# An antibody Fv against the BRCT domain of DNA ligase 3

The starting design was an antibody Fv set against a largely helical face of the BRCT domain of *Dictyostelium discoideum* DNA ligase 3. All complexes were computer models, and every outcome was predicted from them rather than measured.

Target sequence: PSLPIFEDVNAVIDSKTIDQVDVKRLINSIKTMGGRVSDKWQQVGIGKTTHLICNGMSDLYLHVDRLGGTIVLPNWVDQCFGSDKLLPLHEDYI

Starting design: VH: QVQLQQWGAGLLKPSETLSLTCAVYGGSYSSAYLSWIRQPPGKGLEWIGEITYSGSTNYNPSLKSRVTMSVDTSKNQFSLKVSSVTAADTAVYFCARDDLLNDEEDVWGKGTTVTVSS VL: QSVLTQPPSASGTPGQRVSISCSGSSSNIGRYVVWWYQQLPGTAPKLLIFDNNKRPSGVPDRFSGSKSGTSASLAISGLRSEDEADYYCAAWDLSTNIDVFGTGTKVTVL

This is the structural model for those sequences.
Amino acid sequence: PSLPIFEDVNAVIDSKTIDQVDVKRLINSIKTMGGRVSDKWQQVGIGKTTHLICNGMSDLYLHVDRLGGTIVLPNWVDQCFGSDKLLPLHEDYI
Amino acid sequence: QVQLQQWGAGLLKPSETLSLTCAVYGGSYSSAYLSWIRQPPGKGLEWIGEITYSGSTNYNPSLKSRVTMSVDTSKNQFSLKVSSVTAADTAVYFCARDDLLNDEEDVWGKGTTVTVSS
Amino acid sequence: QSVLTQPPSASGTPGQRVSISCSGSSSNIGRYVVWWYQQLPGTAPKLLIFDNNKRPSGVPDRFSGSKSGTSASLAISGLRSEDEADYYCAAWDLSTNIDVFGTGTKVTVL
């Protein structure tokens, strides 16, 4: 992939629901697509996070969901990476 | 500013276990990968493995059978053991902190020379 | 083990531009971001370039990185005597799930 399709993406990866091997792959994928990865959810302001990457229920999931933030499965990142396209969020990625 | 200090025995006989420790001063703990890299005399860098503060490890497949890493979060220290050493394990060993979320905190220790006698 | 291939040496005179290639595969450089490290004689490596072409604070803009296909390149413009060092590229490799380093390039300032 060579397009900066994630240039407006600032993701948080929920390491409690995602294996560490997958976490490292996701970080590298997001960076390669031009995105950033942050260690904490920030709902507003400079450094606002845009997507929580999560593969199950966790305290972080509940926190972000309550704030109305966007929560996606790791598969969304993988499919965007493989297709070199910013794919729309549909139920298979949520 | 993040700093690393490392120590351990530098002279070993074949079949002994190499044991090194690295202390981490400063920086965010939750986002860091703590790694060991070695450099044989006059040669390039070889990644040995990494550990997270939760204890998850990932090792170079060529060394995995002989390598064990651990972390002691109460002391901000992580360790490397390499069992059954031979002369091929002679190298300068570096610990490193790699923060993939904040590359400004990518820091290496000064290195420990380990010599395995022939 | 996967390894990234670099020329063993490169040289230039002060003020010249020197480029160092780093050749990988579709499982590493062709897929993911590249880092570059500078290792001054007798010292530990220091991060020089991250995410293909970004510089940490304190790294002068005469150091630049790029990548195309399965290859990456580090360029040093305005070469100075203090740039004499070993340079290593690095990337994460999907096939082995590890970080891999380049073979290293010794830069000599003539």

Binder residues are marked HC (heavy chain) or LC (light chain) and numbered sequentially along each chain. LC Tyr32, Val33 and Trp92 lay along the target's helical stretch from Lys24 to Thr32, while HC Leu101 reached the neighboring strand. HC Glu50 and LC Asp99 formed salt bridges with target Lys24, as HC Asp103 and LC Asp51 did with target Lys31. Each mutant was compared with its parent, the best design up to that point.

## HC CDR2 and CDR3

HC p.Asn58Tyr replaced an asparagine that had no lasting contact with the target. The mutant was predicted to bind about as well as the parent and was not kept. The tyrosine rested against target Val21, but that contact apparently added little.

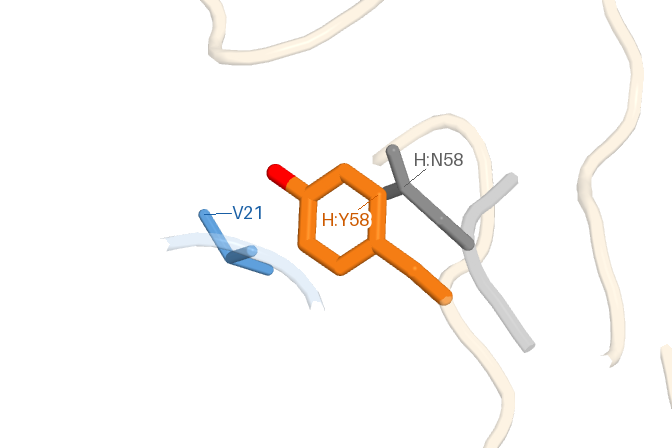
HC p.Asn58Tyr beside target Val21, with the old side chain in gray, the new one in orange and the target in blue. Only one of the repeated predictions is pictured each time, with dashes for its possible hydrogen bonds; the text counts only contacts that most of the models share.

HC p.Asp103Glu lengthened an acid that was paired with target Lys31. By the score the two designs were about level, so aspartate stayed. Glutamate made the same salt bridge, suggesting that either length could deliver the charge.

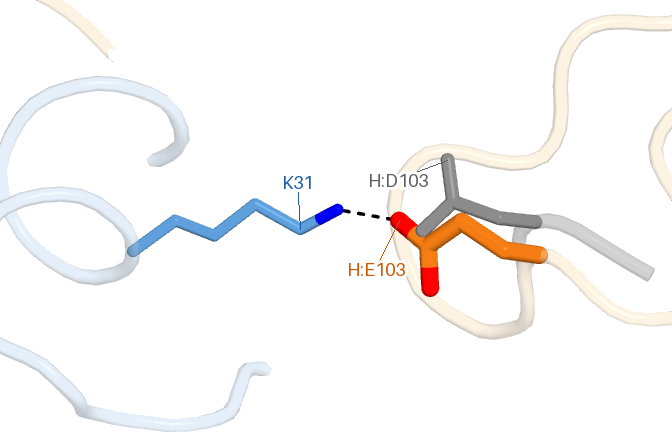
HC p.Asp103Glu beside target Lys31.

HC p.Leu101Tyr put an aromatic ring where leucine had lain against target Val37, Ser38 and Asp39. This mutant was superior by the score and became the parent. Tyrosine met the same residues, and its broad, flat ring may have covered the end of the strand more fully.

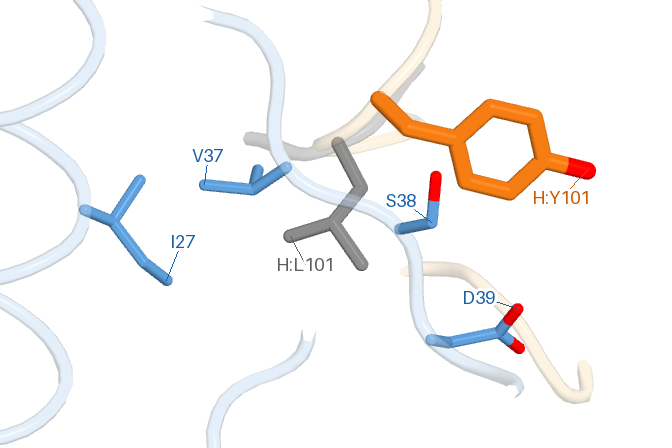
HC p.Leu101Tyr with target Ile27, Val37, Ser38 and Asp39.

## The CDR1 loops

HC p.Tyr33Lys removed a tyrosine that hydrogen-bonded to target Gln20 and leaned on Lys24. The model rated the mutant far less likely to bind and could not place it reliably on the target. The likely costs were the loss of the ring and a new positive charge beside target Lys24.

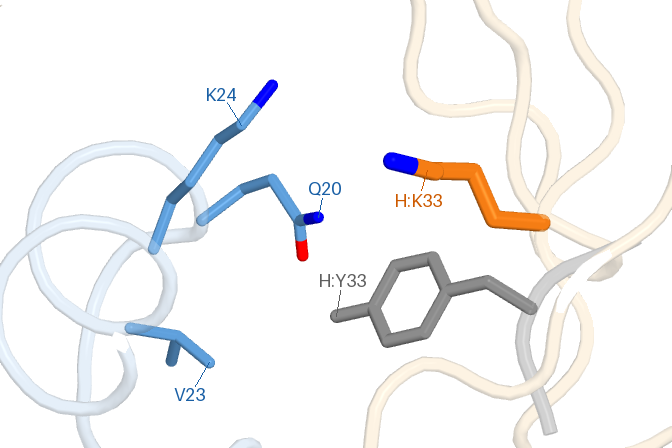
HC p.Tyr33Lys with target Gln20, Val23 and Lys24.

LC p.Val33Asp introduced an acid where valine had touched target Lys31 and Thr32, with a backbone hydrogen bond to the latter. Predicted binding was far worse, and no trustworthy arrangement of the complex emerged. A nearby lysine does not guarantee a salt bridge, and the aspartate may have had to shed water in a spot suited to nonpolar packing.

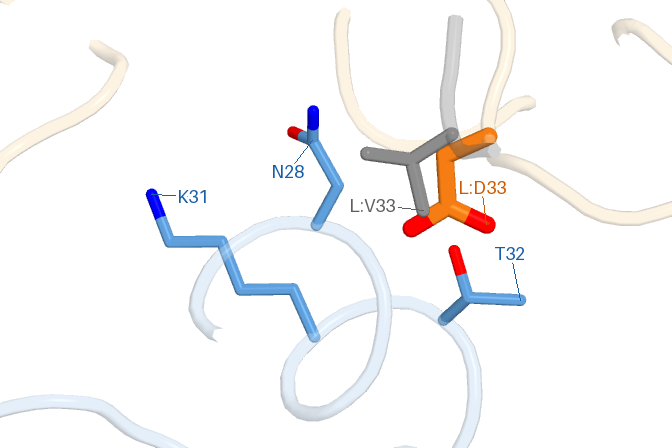
LC p.Val33Asp with target Asn28, Lys31 and Thr32.

Next door, LC p.Tyr32Asp replaced a ring that sat against target Asn28 and Phe81. The result was far inferior by the score, with the binder's position left uncertain. A short, charged side chain probably could neither span those residues nor give the phenylalanine a nonpolar partner.

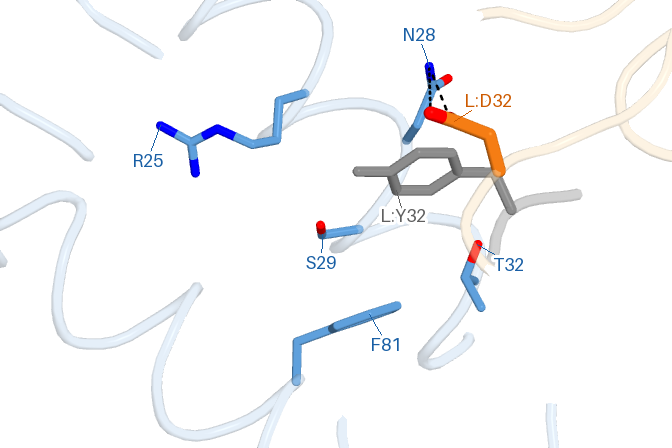
LC p.Tyr32Asp with target Arg25, Asn28, Ser29, Thr32 and Phe81.

HC p.Ser31Arg exchanged a small residue touching target Asp39 for a long, basic one. The mutant was predicted to bind worse. Yet the arginine kept that contact and formed a salt bridge there, while HC Leu100 gained packing with target Lys24, and HC Tyr101 with target Ile27. These contacts did not explain the decline, although an exposed ion pair often fails to repay the cost of immobilizing a flexible side chain.

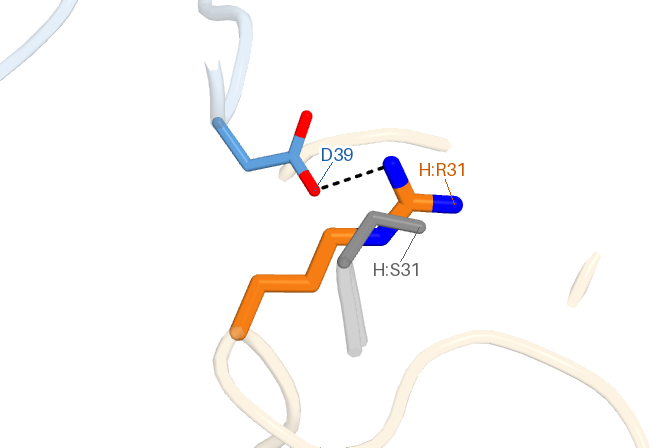
HC p.Ser31Arg beside target Asp39.

LC p.Val33Glu placed a longer acid at the valine that met target Lys31 and Thr32. By the model, binding was far less likely, and no dependable complex was obtained. Since the extra reach did not help, the trouble with both acids was probably their charge.

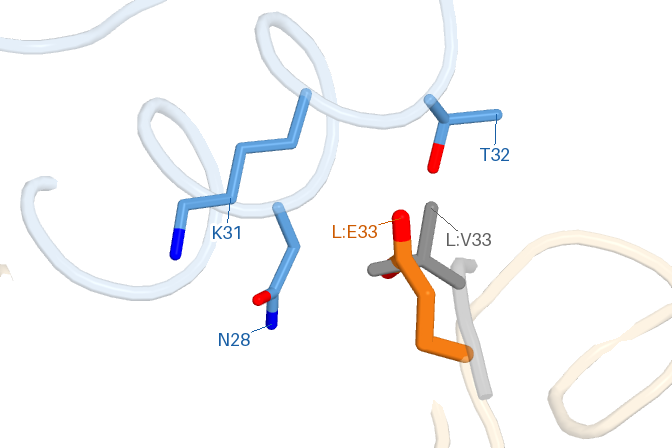
LC p.Val33Glu with target Asn28, Lys31 and Thr32.

## The CDR3 loops

LC p.Trp92Asn substituted a small amide for the indole lying across target Lys24, Arg25 and Asn28. This mutant was predicted to bind far worse and had no well-defined placement. Tryptophan can cover the aliphatic stems of lysine and arginine and interact favorably with their charges, which asparagine presumably could not match.

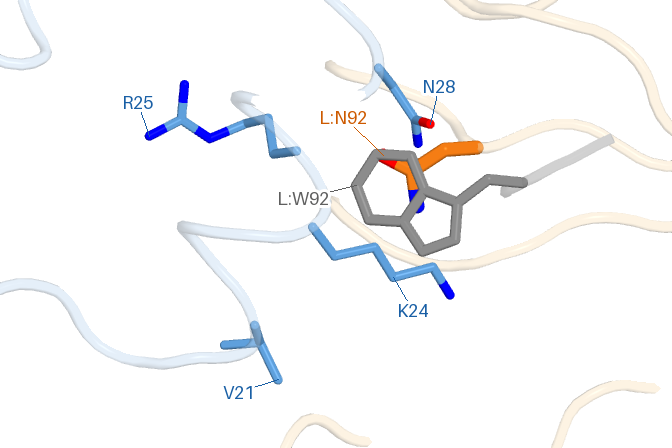
LC p.Trp92Asn with target Val21, Lys24, Arg25 and Asn28.

HC p.Tyr101Ile put a branched aliphatic residue in place of the ring over target Val37, Ser38 and Asp39. It proved inferior by the score, although isoleucine reached the same residues. With both leucine and isoleucine ranking below tyrosine, this position seemed to reward the ring or its hydroxyl beyond simple hydrophobicity.

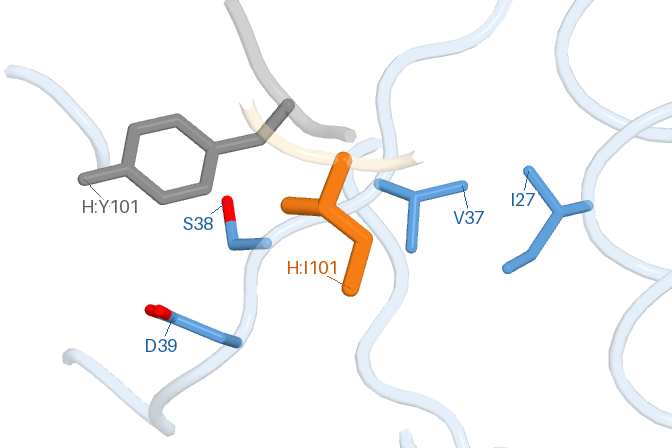
HC p.Tyr101Ile with target Ile27, Val37, Ser38 and Asp39.

## The CDR2 loops

LC p.Asp51Val removed an acid that had been paired with target Lys31 in the starting design but only grazed it in the parent. The mutant was far more likely to bind, by the model, and became the new parent. Valine also just grazed the lysine, and the contacts changed elsewhere. HC Tyr33 gave up its hydrogen bond to target Gln20 and met target Ile27, HC Leu100 gained target Val37 and Asp39, and LC Val33 lost its packing with target Lys31. Removing a poorly paired charge may have lowered the cost of shedding water and let the Fv settle differently.

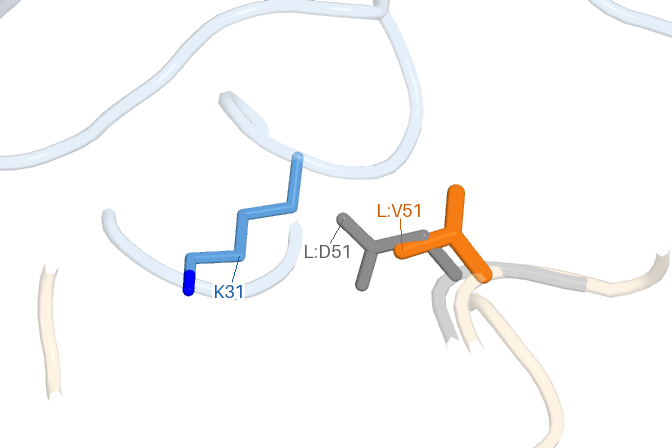
LC p.Asp51Val beside target Lys31.

HC p.Asn58Tyr was then made in this parent, where the asparagine lightly brushed target Gln20. Predicted binding was far worse. The tyrosine again reached target Val21, but HC Leu100 lost target Val37 and Asp39, and LC Leu94 lost target Arg25. The bulky ring may have been incompatible with the adjusted fit, which would explain why a mutation neutral in one background was costly in another.

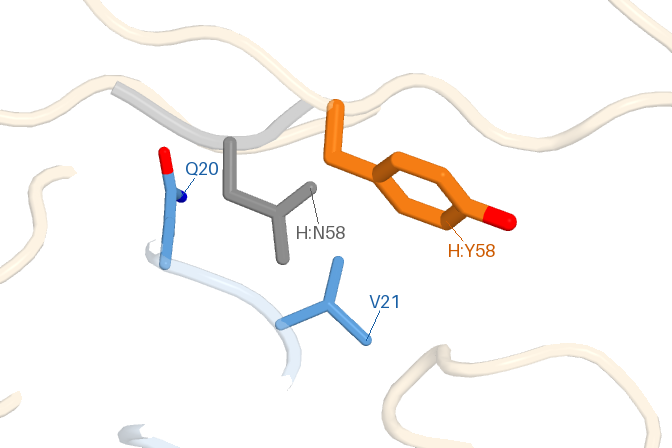
HC p.Asn58Tyr with target Gln20 and Val21.

## The LC loops along the target helices

LC p.Trp92Val set a compact hydrophobic residue where the indole covered target Lys24, Arg25 and Asn28. By the score it was far inferior, and the model found no convincing way to seat it. Neither polar asparagine nor nonpolar valine could stand in for tryptophan, pointing to a need for its large aromatic surface.

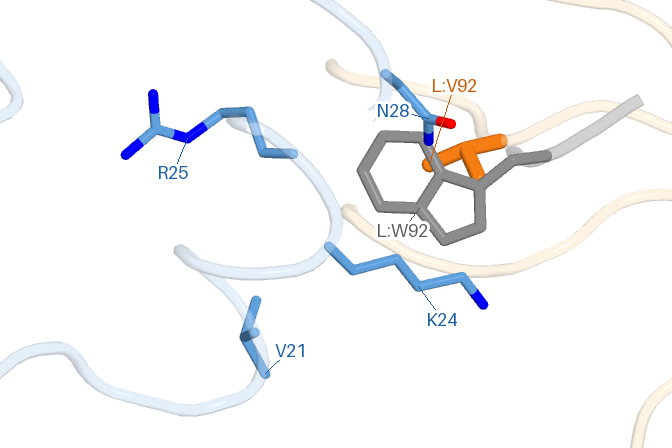
LC p.Trp92Val with target Val21, Lys24, Arg25 and Asn28.

LC p.Val33Leu enlarged a residue that, in this parent, touched target Thr32 and made a backbone hydrogen bond to it. The mutant was predicted to bind better and was carried forward as the parent. Leucine lacked that hydrogen bond but lay against both target Lys31 and Thr32. Together with the results for the acids, this suggested a site that favored nonpolar contact, probably with the lysine's hydrocarbon stem.

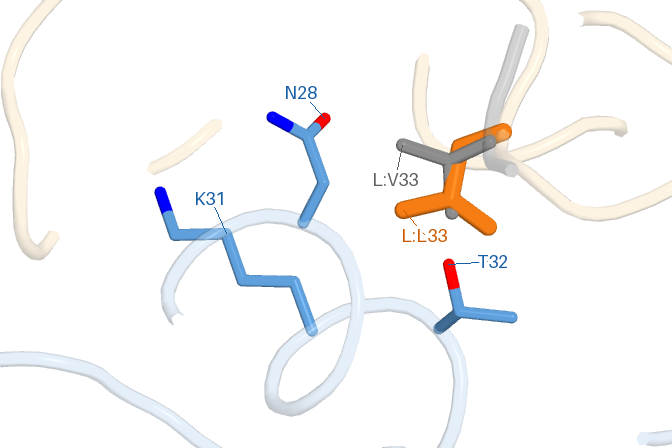
LC p.Val33Leu with target Asn28, Lys31 and Thr32.

LC p.Asn97Gly removed a side chain that made only glancing contact with target Val21 and Lys24. The model found binding about equally likely, and the parent was retained. Glycine had no persistent contact with the target, so the asparagine had probably contributed little.

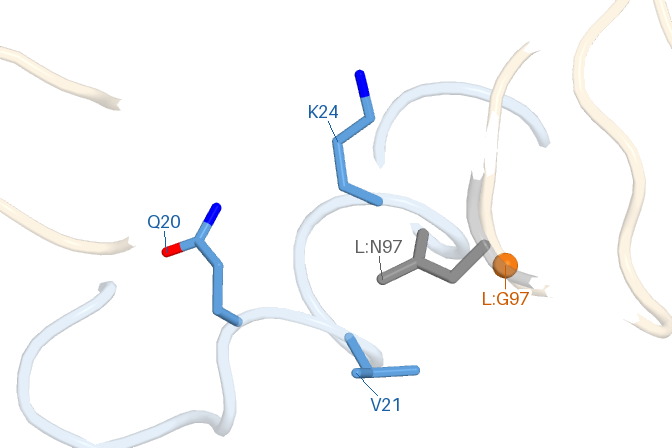
LC p.Asn97Gly with target Gln20, Val21 and Lys24.

LC p.Arg31Gly took away a long, charged side chain at a position that skimmed target Pro1, Thr32 and Phe81. The mutant was comparable by the score and was not adopted. Glycine skimmed the same residues, implying that these faint contacts did not depend on arginine.

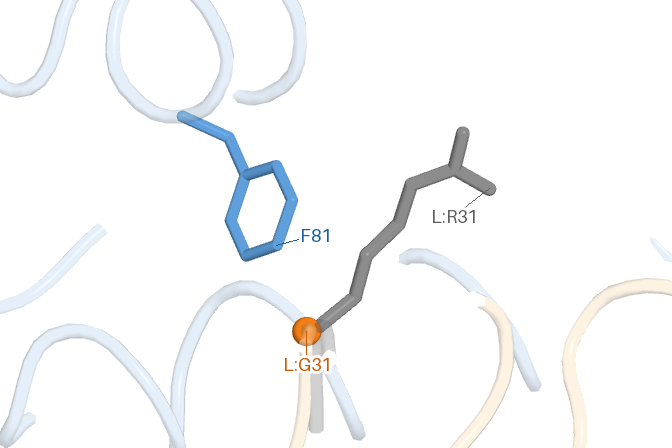
LC p.Arg31Gly beside target Phe81.

## HC CDR3 at target Lys31

HC p.Asp103Gln put a neutral amide in place of the acid that rested against target Lys31 and formed a salt bridge with it. This mutant was less likely to bind, by the model. Glutamine still touched the lysine and hydrogen-bonded to the backbone of target Gly35, but its salt bridge was gone. HC Leu100 also lost its backbone hydrogen bond to target Lys31 and its packing with target Ser38 and Asp39.

Other contacts appeared: HC Asp98 paired with target Lys31, HC Ser56 hydrogen-bonded to target Gln20, and HC Tyr101 met target Asn10. They evidently did not compensate. Since glutamate had been tolerated in an earlier background, negative charge was probably what mattered at HC position 103.

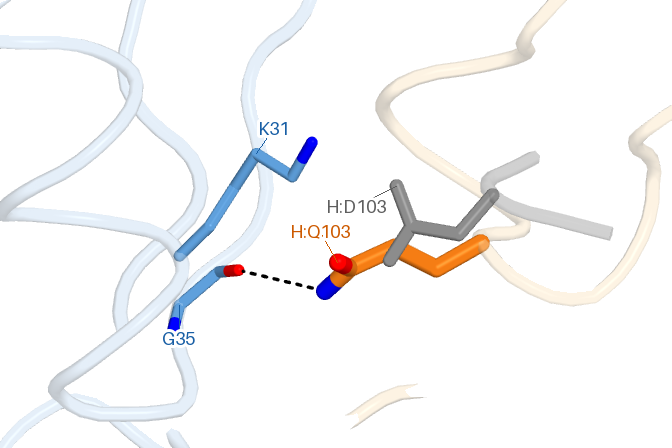
HC p.Asp103Gln with target Lys31 and Gly35.

## The whole interface

The best design of the series combined HC p.Leu101Tyr with LC p.Asp51Val/p.Val33Leu. It was predicted to bind far better than the starting design, and its interface was modeled with confidence. In this complex, HC Leu100 covered target Ile27, Val37, Ser38 and Asp39, while HC Tyr101 now lay against target Arg36 and made a backbone hydrogen bond to it.

Final design: VH: QVQLQQWGAGLLKPSETLSLTCAVYGGSYSSAYLSWIRQPPGKGLEWIGEITYSGSTNYNPSLKSRVTMSVDTSKNQFSLKVSSVTAADTAVYFCARDDLYNDEEDVWGKGTTVTVSS VL: QSVLTQPPSASGTPGQRVSISCSGSSSNIGRYLVWWYQQLPGTAPKLLIFVNNKRPSGVPDRFSGSKSGTSASLAISGLRSEDEADYYCAAWDLSTNIDVFGTGTKVTVL

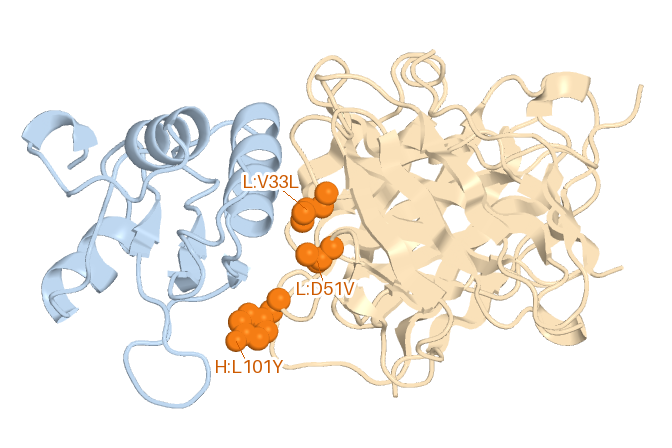
The whole final complex, with the target in pale blue, the binder in pale orange and the side chains that differ from the start as orange spheres.

Against this target, the predictions favored aromatic cover for the helical face: LC Trp92 over target Lys24, Arg25 and Asn28, LC Tyr32 against target Asn28 and Phe81, and HC Tyr33 against target Lys24 and Ile27. Along the strand, they preferred tyrosine to an aliphatic residue at HC position 101, beside the nonpolar HC Leu100.

Charge was favored where it was well paired. The best design kept an acid at HC position 103 for target Lys31, as well as HC Glu50, which was never varied, for target Lys24. On the LC side of target Lys31, the predictions preferred nonpolar residues, leucine at LC position 33 and valine at LC position 51. The side chains at LC positions 31 and 97 appeared dispensable.

The predictions argued against trading the aromatic residues for small or charged ones, placing acids at LC positions 32, 33 or 51, and adding a bulky arginine at HC position 31 or tyrosine at HC position 58, even when doing so created a new contact.